Interviewer: What is the target, and where does the binder sit?

Designer: It is a C-type lectin domain-containing protein from the fish group Clupeocephala. An antibody Fv sits on a patch of loops and strands rich in aspartate, asparagine and tyrosine, with a few basic residues. All structures and binding effects here are model predictions, and experiments might show otherwise.

Interviewer: The target sequence is: QRMLLKLLSFAAVLTGANPSPQCDLANGWMTYGSNCYKFKSDTRKSWTSARHDCVADGADLVSITSAGENQFVTSNMALIQQSPTGISMWMGGHDSMTEGGWEWTDGSPFRFIHWNAGNPDDYYGEDCLSMLINNGYWNDDNCEYKRGYICLSSNLHTI

The starting antibody, numbered sequentially along each chain, is: VH: EVQLVESGGGLVQPGRSLRLSCAASGFKFSSRGMNWVRQAPGKGLEWVSGINGSSTIISYADSVQGRFTISRDNGKNSLYLQMNSLRAEDTALYFCAKNNIGGIPGQLGNVWGQGTMVTVSS VL: QSELTQPRSVSGSPGQSVTISCTGSSSDIGDDVLIHWYQQHPGKAPKLLISGNSKRPSGVPDRFSGSKSGNTASLTISGLQAEDEADYYCQSDDGDSEIAVFGTGTDVTVL

The two are predicted to dock like this:
Amino acid sequence: QRMLLKLLSFAAVLTGANPSPQCDLANGWMTYGSNCYKFKSDTRKSWTSARHDCVADGADLVSITSAGENQFVTSNMALIQQSPTGISMWMGGHDSMTEGGWEWTDGSPFRFIHWNAGNPDDYYGEDCLSMLINNGYWNDDNCEYKRGYICLSSNLHTI
Amino acid sequence: EVQLVESGGGLVQPGRSLRLSCAASGFKFSSRGMNWVRQAPGKGLEWVSGINGSSTIISYADSVQGRFTISRDNGKNSLYLQMNSLRAEDTALYFCAKNNIGGIPGQLGNVWGQGTMVTVSS
Amino acid sequence: QSELTQPRSVSGSPGQSVTISCTGSSSDIGDDVLIHWYQQHPGKAPKLLISGNSKRPSGVPDRFSGSKSGNTASLTISGLQAEDEADYYCQSDDGDSEIAVFGTGTDVTVL
């Protein structure tokens, strides 16, 4: 099992690393730092369904751990933002485990914050994190809304 | 405790103006979208207008567009509705309501005032 | 323009179940739209009973349940009690429109 898992991981890296850029540009993945990002503005899903879609691509919903990363994501939403399908996009932040305890689905430290004024509020319940398309600030949001979303992979994607 | 208290209702003649106020307490007012919802006597609920925390997103129902103006003063924790060119069909109990989640107008929830009555009659 | 249609009234005896429908166009109540339900006693502000099609806020009895299928949302009151006599409204919420659309309202009578 250990050797098989290493071979499967190596084979996945080899097939994903076939001669092409770090991120799979042909399928809409963009590069920032050592990560790959895909902006799904042409489909709308609940937060849970959006996460499942990202996981199906070997990714997760985006985490944002620096101001530079926030600016990169904001700028790229602005380039595609003329979609009439919404005002915000899902990120990997959620408050489903504990009241007022925010975490990223990919396990990244939840230390950088960029809350829209007055967020998060004092409403109890499971909340999910969305980023406002117009300004890149974060909003605590109803997880059942159907929104576009952003996937993040720390794995190399190749063409 | 979260509270919303409307005031400024009364009897006015058609074509005149009235300004409603809603005093908010118990939450960070500047962080929440706010709404006006009205209910004519014996009738259903009608959303009238909404405004986000920074006053950069403002929306109106078609029935009041161009006649009513929503505003807020975050320093006074107060929401306002300026109602111009009033008509008999504007007669209603007017509620203010806080957004449930987020600041985008129209995302109503469980925090409402008790309403202030506006009667437009000759 | 946008409108959510509800029956004008429904009635039931104590202990029975009643169901209130809320119907509209796919843009007003379709797959991408959440439906909330409010209870309003005379002279009172509306009270949220169901959010997001089927979730009960804290403090709402489990005899209230909501569902949505196709372009129809339903509020069911099981084990009807005298205090359930009130008006009930559905409200559409797509998360984007910056407006709220209420249903026409249903008067529930407990016989």
């Amino acid at each position: 099992q250990r050797m098989l898992l290493k071979l499967l991981s190596f084979a996945a890296v080899l097939t994903g690393a076939n001669p092409s850029p770090q991120c799979d540009l042909a399928n809409g993945w963009m590069t920032y730092g050592s990560n790959c990002y895909k902006f799904k503005s042409d489909t709308r899903k609940s937060w849970t369904s959006a996460r499942h879609d990202c996981v199906a691509d070997g990714a997760d919903l985006v985490s944002i751990t620096s101001a530079g990363e926030n600016q990169f994501v904001t700028s790229n939403m602005a380039l595609i933002q003329q979609s009439p399908t919404g005002i915000s996009m899902w990120m990997g932040g959620h408050d489903s485990m504990t009241e007022g305890g925010w975490e990223w689905t990919d396990g990244s430290p939840f230390r950088f914050i960029h809350w829209n004024a007055g967020n998060p509020d004092d409403y109890y319940g499971e909340d999910c994190l969305s980023m406002l398309i117009n300004n890149g600030y974060w909003n605590d949001d109803n997880c059942e809304y159907k929104r576009g979303y952003i996937c993040l992979s720390s794995n190399l994607h190749t063409i | 405790e979260v509270q919303l208290v409307e005031s400024g209702g009364g009897l006015v003649q058609p074509g005149r103006s009235l300004r409603l106020s809603c005093a908010a307490s118990g939450f960070k007012f500047s962080s929440r979208g706010m709404n006006w919802v009205r209910q004519a006597p014996g009738k259903g609920l009608e959303w009238v207008s909404g405004i986000n925390g920074s006053s950069t997103i403002i929306s109106y129902a078609d029935s009041v567009q161009g006649r009513f103006t929503i505003s807020r003063d975050n320093g006074k924790n107060s929401l306002y509705l300026q109602m111009n060119s009033l008509r008999a069909e504007d007669t209603a109990l007017y509620f203010c309501a806080k957004n449930n989640i987020g600041g985008i107008p129209g995302q109503l929830g469980n925090v409402w005032g008790q309403g202030t009555m506006v009667t437009v009659s000759s | 323009q946008s409108e959510l249609t509800q029956p004008r009234s429904v009635s039931g005896s104590p202990g029975q179940s009643v169901t209130i429908s809320c119907t509209g166009s796919s843009s007003d109540i379709g797959d991408d739209v959440l439906i909330h339900w409010y209870q309003q006693h005379p002279g009172k502000a509306p009270k949220l009973l169901i959010s997001g099609n089927s979730k009960r806020p804290s403090g709402v009895p489990d005899r209230f349940s909501g569902s949505k299928s196709g372009n129809t949302a339903s509020l069911t009151i099981s084990g009807l009690q005298a205090e359930d006599e009130a008006d009930y409204y559905c409200q559409s919420d797509d998360g984007d429109s910056e407006i709220a659309v209420f249903g026409t309202g249903t008067d529930v009578t407990v016989l």

What does light Asp96Thr do in CDR-L3?

Designer: It is predicted to destabilize the complex. The aspartate forms salt bridges with target Arg44 and Arg147, rests against Gly86 and hydrogen-bonds to the Ile87 backbone. Threonine cannot be placed reliably, so blaming the lost charge is an inference.

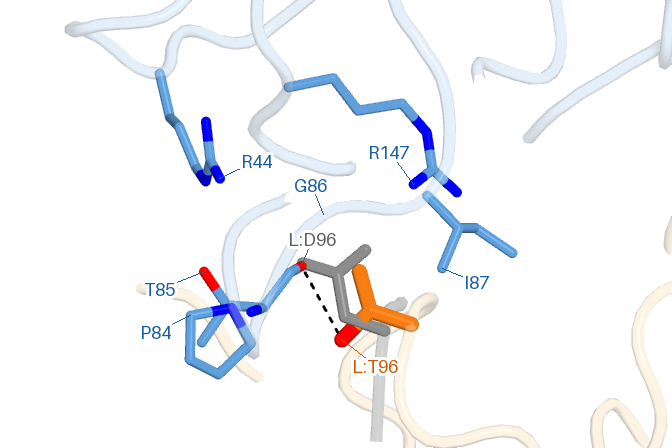
Light Asp96Thr near target Arg44, Ile87 and Arg147, with the old side chain gray, the new one orange and target residues blue. Throughout, dashed lines are the polar contacts of just the one model drawn; the text follows the consensus of the predictions, so the two can differ.

Interviewer: And heavy Arg32Ser, in CDR-H1?

Designer: The modelled interface is about as good as before. Arginine makes a salt bridge with target Asp121, while serine finds no lasting partner. That bridge seems dispensable here. The starting design remains the template, the best so far, on which each mutation is made.

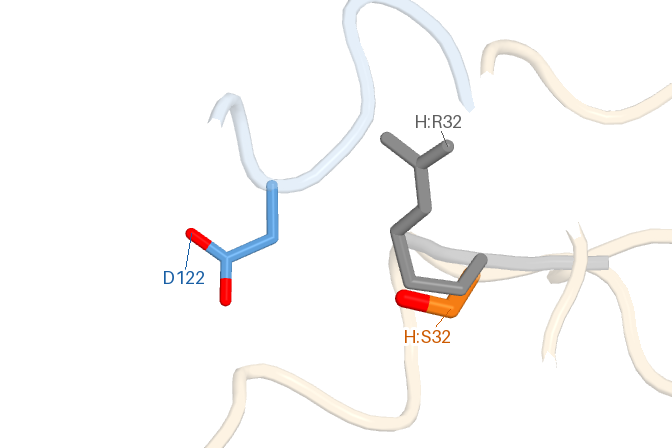
Heavy Arg32Ser near target Asp122, with the old binder overlaid on the new pose.

Interviewer: What about heavy Ile104Leu, in CDR-H3?

Designer: Predicted stability hardly moves. Both isomers lie against target Ile87, which suggests either hydrophobic shape serves, although heavy Ile101 loses touch with target Tyr123. The template keeps isoleucine.

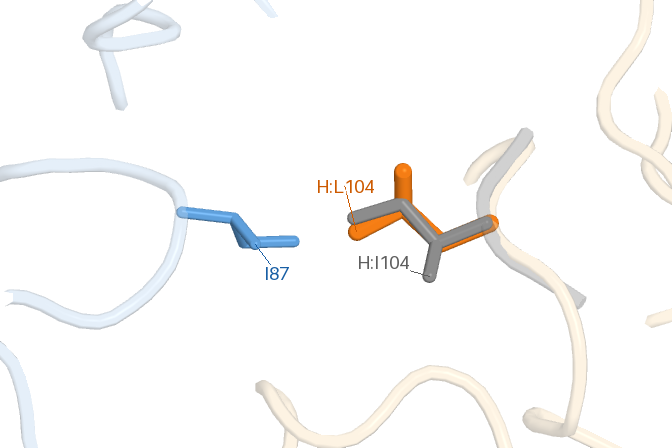
Heavy Ile104Leu beside target Ile87.

Interviewer: How does heavy Ile101His fare in the same loop?

Designer: The modelled interface improves. Isoleucine contacts target Tyr123, Asp141 and Asn142. Histidine gives up the tyrosine, keeps the others and adds a hydrogen bond to target Asp127. A polar donor probably suits this acidic patch better than a hydrocarbon does. Heavy His101 enters the template.

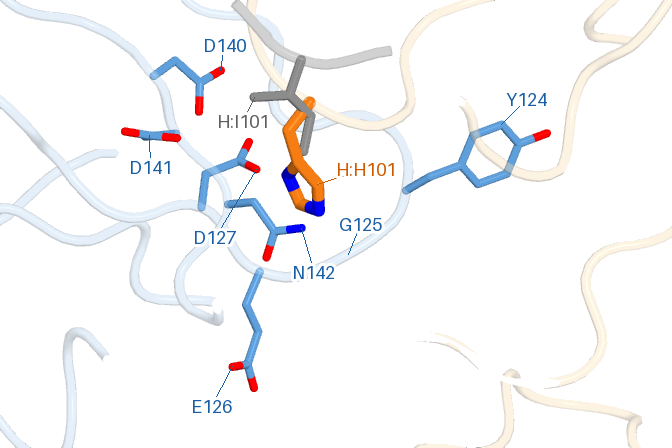
Heavy Ile101His among target Asp127, Asp141 and Asn142.

Interviewer: Back in CDR-H1, what comes of heavy Arg32Phe?

Designer: This mutation is predicted to destabilize the complex and is dropped. In this template, arginine hydrogen-bonds to the backbone of target Asp121 and pairs with Asp140. Phenylalanine only leans on Asp121. Hydrogen bonds also vanish between heavy His101 and target Asp127, and between the light Asp31 backbone and target Lys146. Since serine is tolerated earlier, the ring may fit poorly, or arginine may matter more in this template.

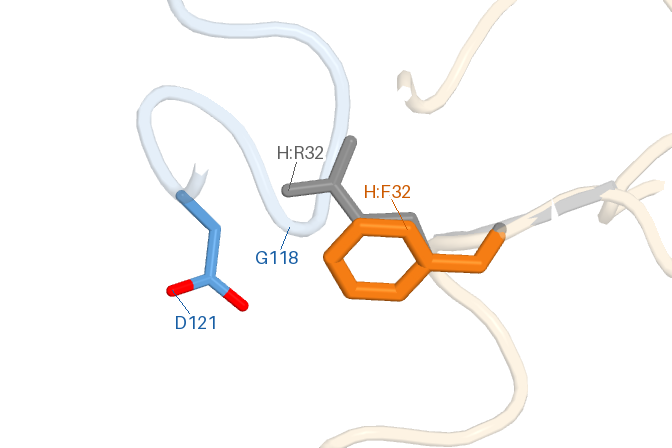
Heavy Arg32Phe near target Gly118 and Asp121, with the old binder overlaid on the new pose.

Interviewer: What happens with heavy Ile57Met, in CDR-H2?

Designer: It is predicted to stabilize the complex and is carried forward. Neither side chain holds a consistent target contact in this round, so the contacts do not explain the gain.

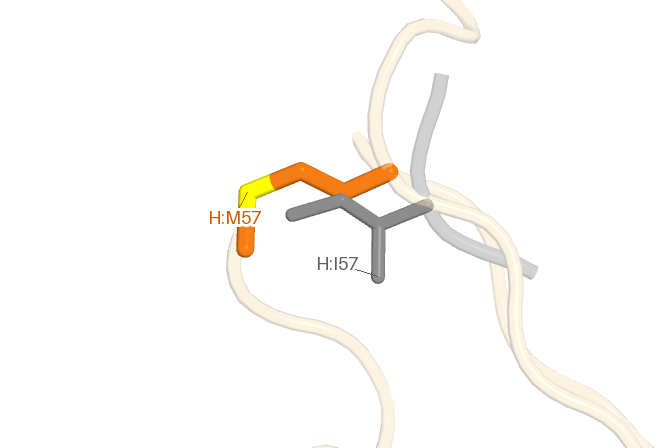
Heavy Ile57Met, with no target residue near enough to draw.

Interviewer: And heavy Gln107Ile, in CDR-H3?

Designer: The modelled interface deteriorates, so glutamine stays. It both touches and hydrogen-bonds to target Tyr145, and isoleucine does neither. Also lost are the heavy Lys28 contact with target Asp121, the backbone bond between heavy Gly102 and target Asp140, and the light Lys55 salt bridge to target Glu144. The amide may help seat the whole loop.

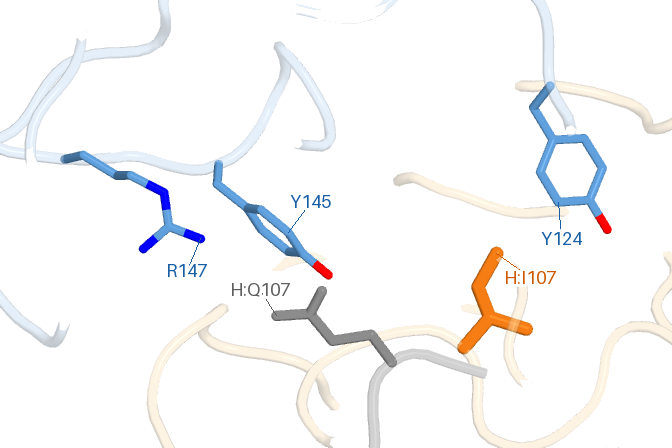
Heavy Gln107Ile with target Tyr124, Tyr145 and Arg147.

Interviewer: What does heavy His101Lys do?

Designer: It leaves predicted stability about level. Lysine keeps the contacts with target Asp141 and Asn142, forms a salt bridge with Asp127 and hydrogen-bonds to the Glu126 backbone, while heavy Lys28 parts from target Asp121. Either donor seems able to satisfy Asp127. Histidine remains in the template.

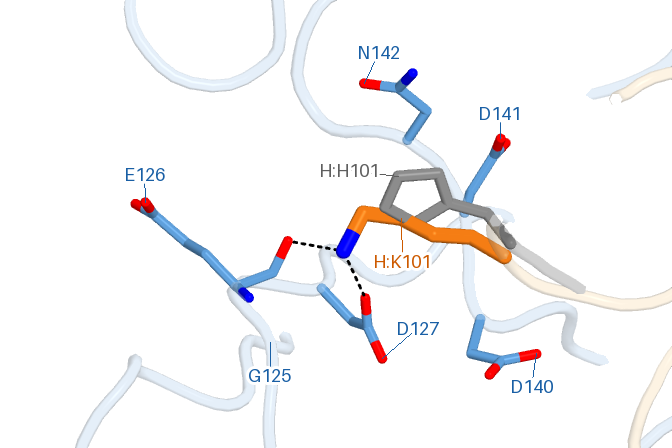
Heavy His101Lys among target Glu126, Asp127, Asp141 and Asn142.

Interviewer: How about light Asp96Met?

Designer: The modelled interface deteriorates. Methionine lies against target Arg44 and Gly86 but lacks the salt bridges and the bond to the Ile87 backbone. Elsewhere, heavy Lys98 and Gly102 gain contacts, while heavy Ser31 and light Asp31 lose hydrogen bonds. Together with threonine, this suggests the target's arginines favor a negative charge. Aspartate is retained.

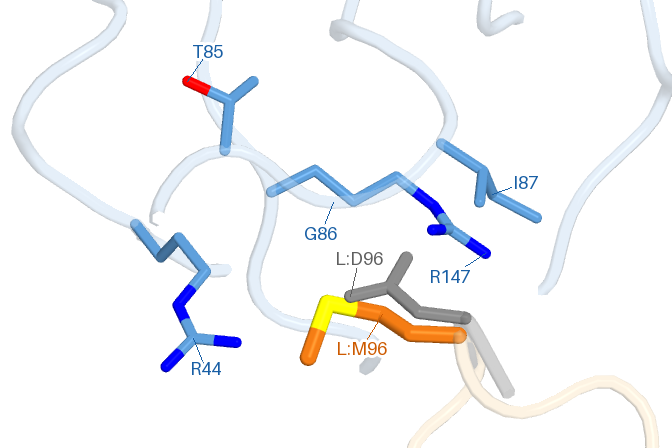
Light Asp96Met near target Arg44, Gly86, Ile87 and Arg147.

Interviewer: What follows from heavy Ser54Asp, in CDR-H2?

Designer: The modelled interface holds steady. Serine grazes target Ala117 and aspartate meets it more fully, but an alanine methyl offers a carboxylate no polar partner. The template is unchanged.

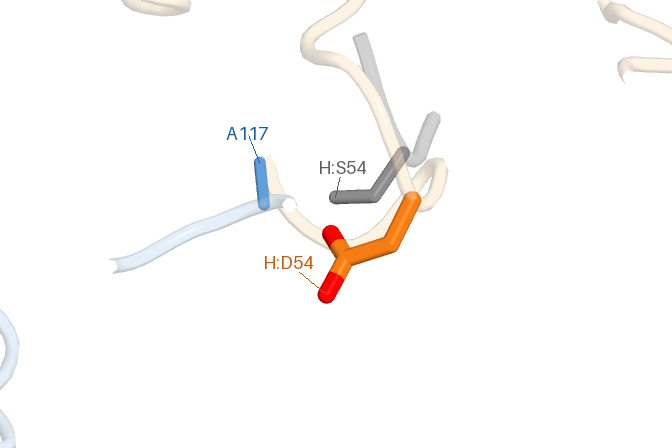
Heavy Ser54Asp beside target Ala117.

Interviewer: And nearby, heavy Asn52Asp?

Designer: That is predicted to stabilize the complex. Asparagine only brushes target Asn116, whereas aspartate hydrogen-bonds to it, plausibly because a carboxylate is the stronger acceptor. Heavy Lys28 also gains contact with target Asn119, though heavy Ser31 and light Asp31 lose hydrogen bonds. Heavy Asp52 joins the template.

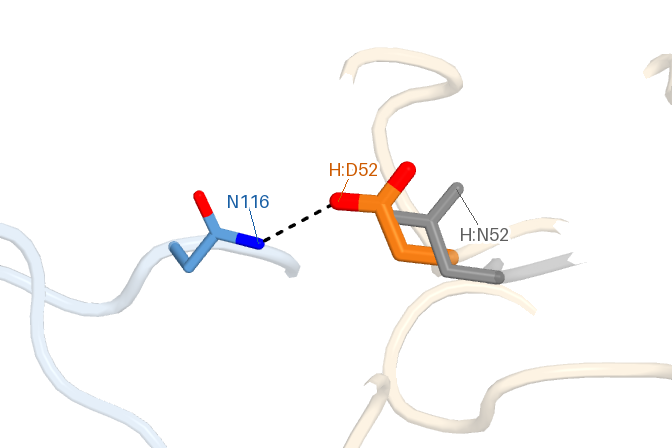
Heavy Asn52Asp beside target Asn116.

Interviewer: What is the effect of heavy Lys28Thr, in CDR-H1?

Designer: Computed stability is much the same. Lysine touches and hydrogen-bonds with target Asn119 and Asp121, while the shorter threonine bonds only to Asp121. New contacts may compensate: heavy Ser31 meets target Gly118, and heavy Arg32 and Lys98 form salt bridges with target Asp122. Lysine stays.

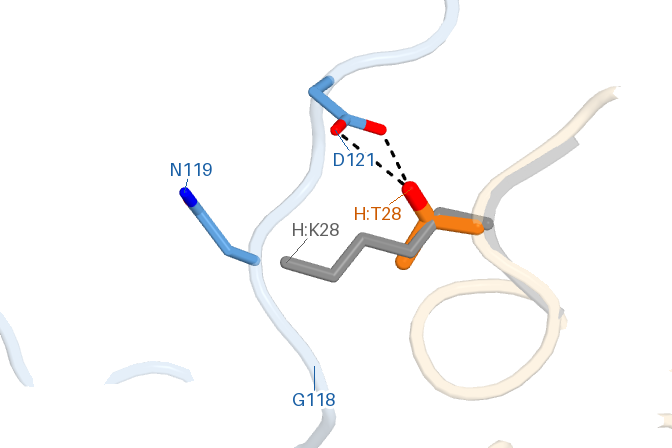
Heavy Lys28Thr with target Gly118, Asn119 and Asp121.

Interviewer: How does light Pro57Val fare, in CDR-L2?

Designer: It is predicted to be roughly neutral and is not adopted. Neither residue engages the target consistently. Light Lys55 loses its close packing against target Glu144, at no evident cost.

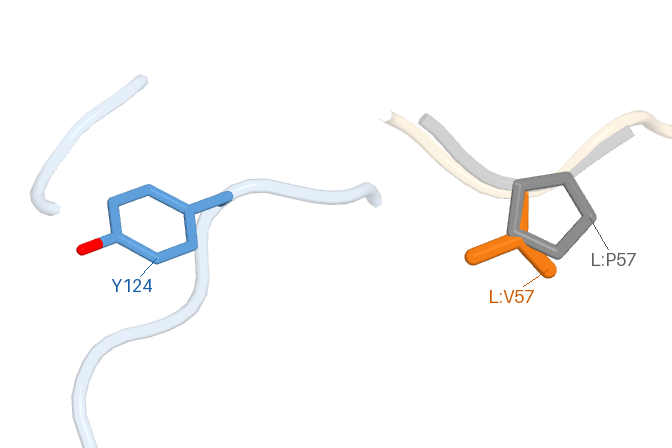
Light Pro57Val with target Tyr124.

Interviewer: What about light Leu34Ala, in CDR-L1?

Designer: It is predicted to destabilize the complex. Leucine nestles against target Glu144 and Tyr145, and alanine keeps neither contact. Its lone methyl probably leaves a gap beside the aromatic ring. The template keeps leucine.

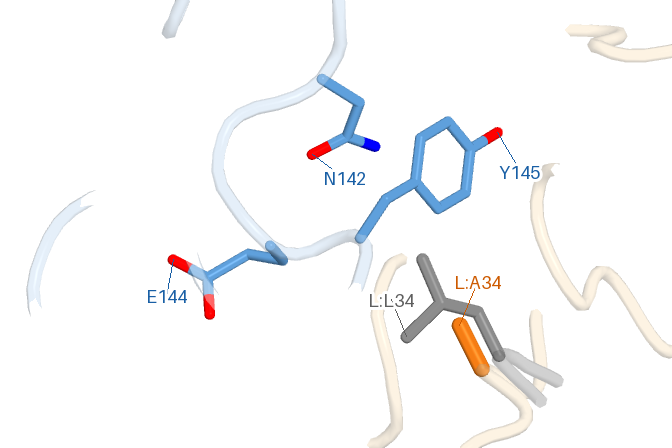
Light Leu34Ala near target Asn142, Glu144 and Tyr145.

Interviewer: And light Asp31Tyr, in that same loop?

Designer: The modelled interface comes out about even, so aspartate remains. It scarcely reaches target Lys146, while tyrosine lies against that residue. Light Lys55 again loses packing against target Glu144, which may offset the added contact.

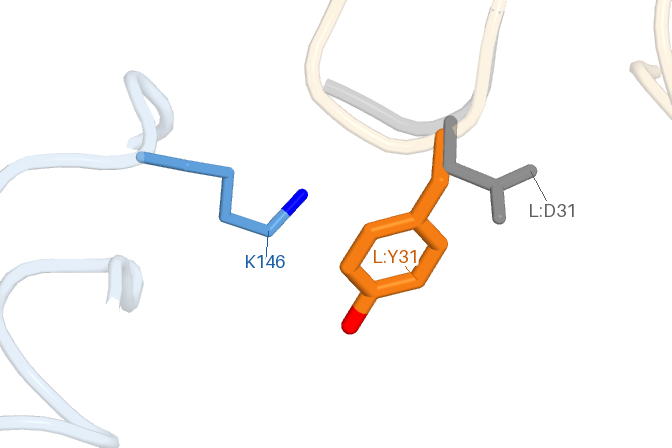
Light Asp31Tyr beside target Lys146.

Interviewer: Which design comes out best overall?

Designer: The one carrying heavy Asn52Asp/Ile57Met/Ile101His: VH: EVQLVESGGGLVQPGRSLRLSCAASGFKFSSRGMNWVRQAPGKGLEWVSGIDGSSTMISYADSVQGRFTISRDNGKNSLYLQMNSLRAEDTALYFCAKNNHGGIPGQLGNVWGQGTMVTVSS VL: QSELTQPRSVSGSPGQSVTISCTGSSSDIGDDVLIHWYQQHPGKAPKLLISGNSKRPSGVPDRFSGSKSGNTASLTISGLQAEDEADYYCQSDDGDSEIAVFGTGTDVTVL

Its modelled interface improves greatly on the start, though the prediction of that interface is only moderately confident. In this structure heavy Met57 touches target Leu132, a possible hydrophobic benefit unseen in its own round.

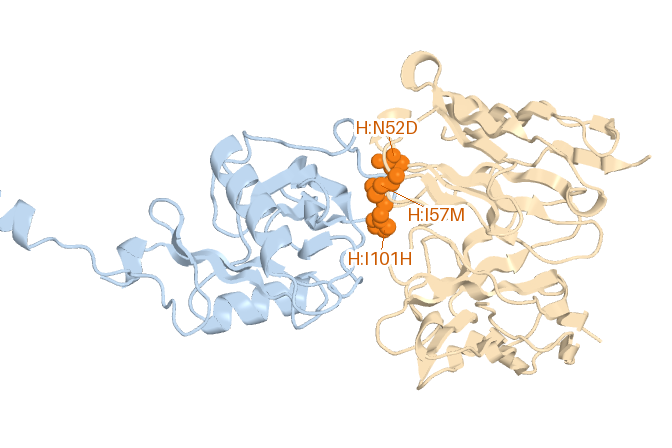
The whole final complex, with the target pale blue, the binder pale orange and the side chains that differ from the start as orange spheres.

Interviewer: So what does this target want from a binder?

Designer: On the light chain, the predictions favor aspartate at 96, facing target Arg44 and Arg147, and leucine's bulk at 34, against target Glu144 and Tyr145. On the heavy chain, they favor a donor such as histidine or lysine at 101 for target Asp127, glutamine at 107 for target Tyr145, and aspartate at 52 for target Asn116. Methionine is preferred at heavy 57, for less certain reasons.

Heavy 28, 54 and 104 and light 31 and 57 tolerate the substitutions tried. The predictions argue against removing the charge at light 96, shrinking light 34, replacing the amide at heavy 107 with a hydrocarbon, or putting phenylalanine at heavy 32 beside the target's aspartates.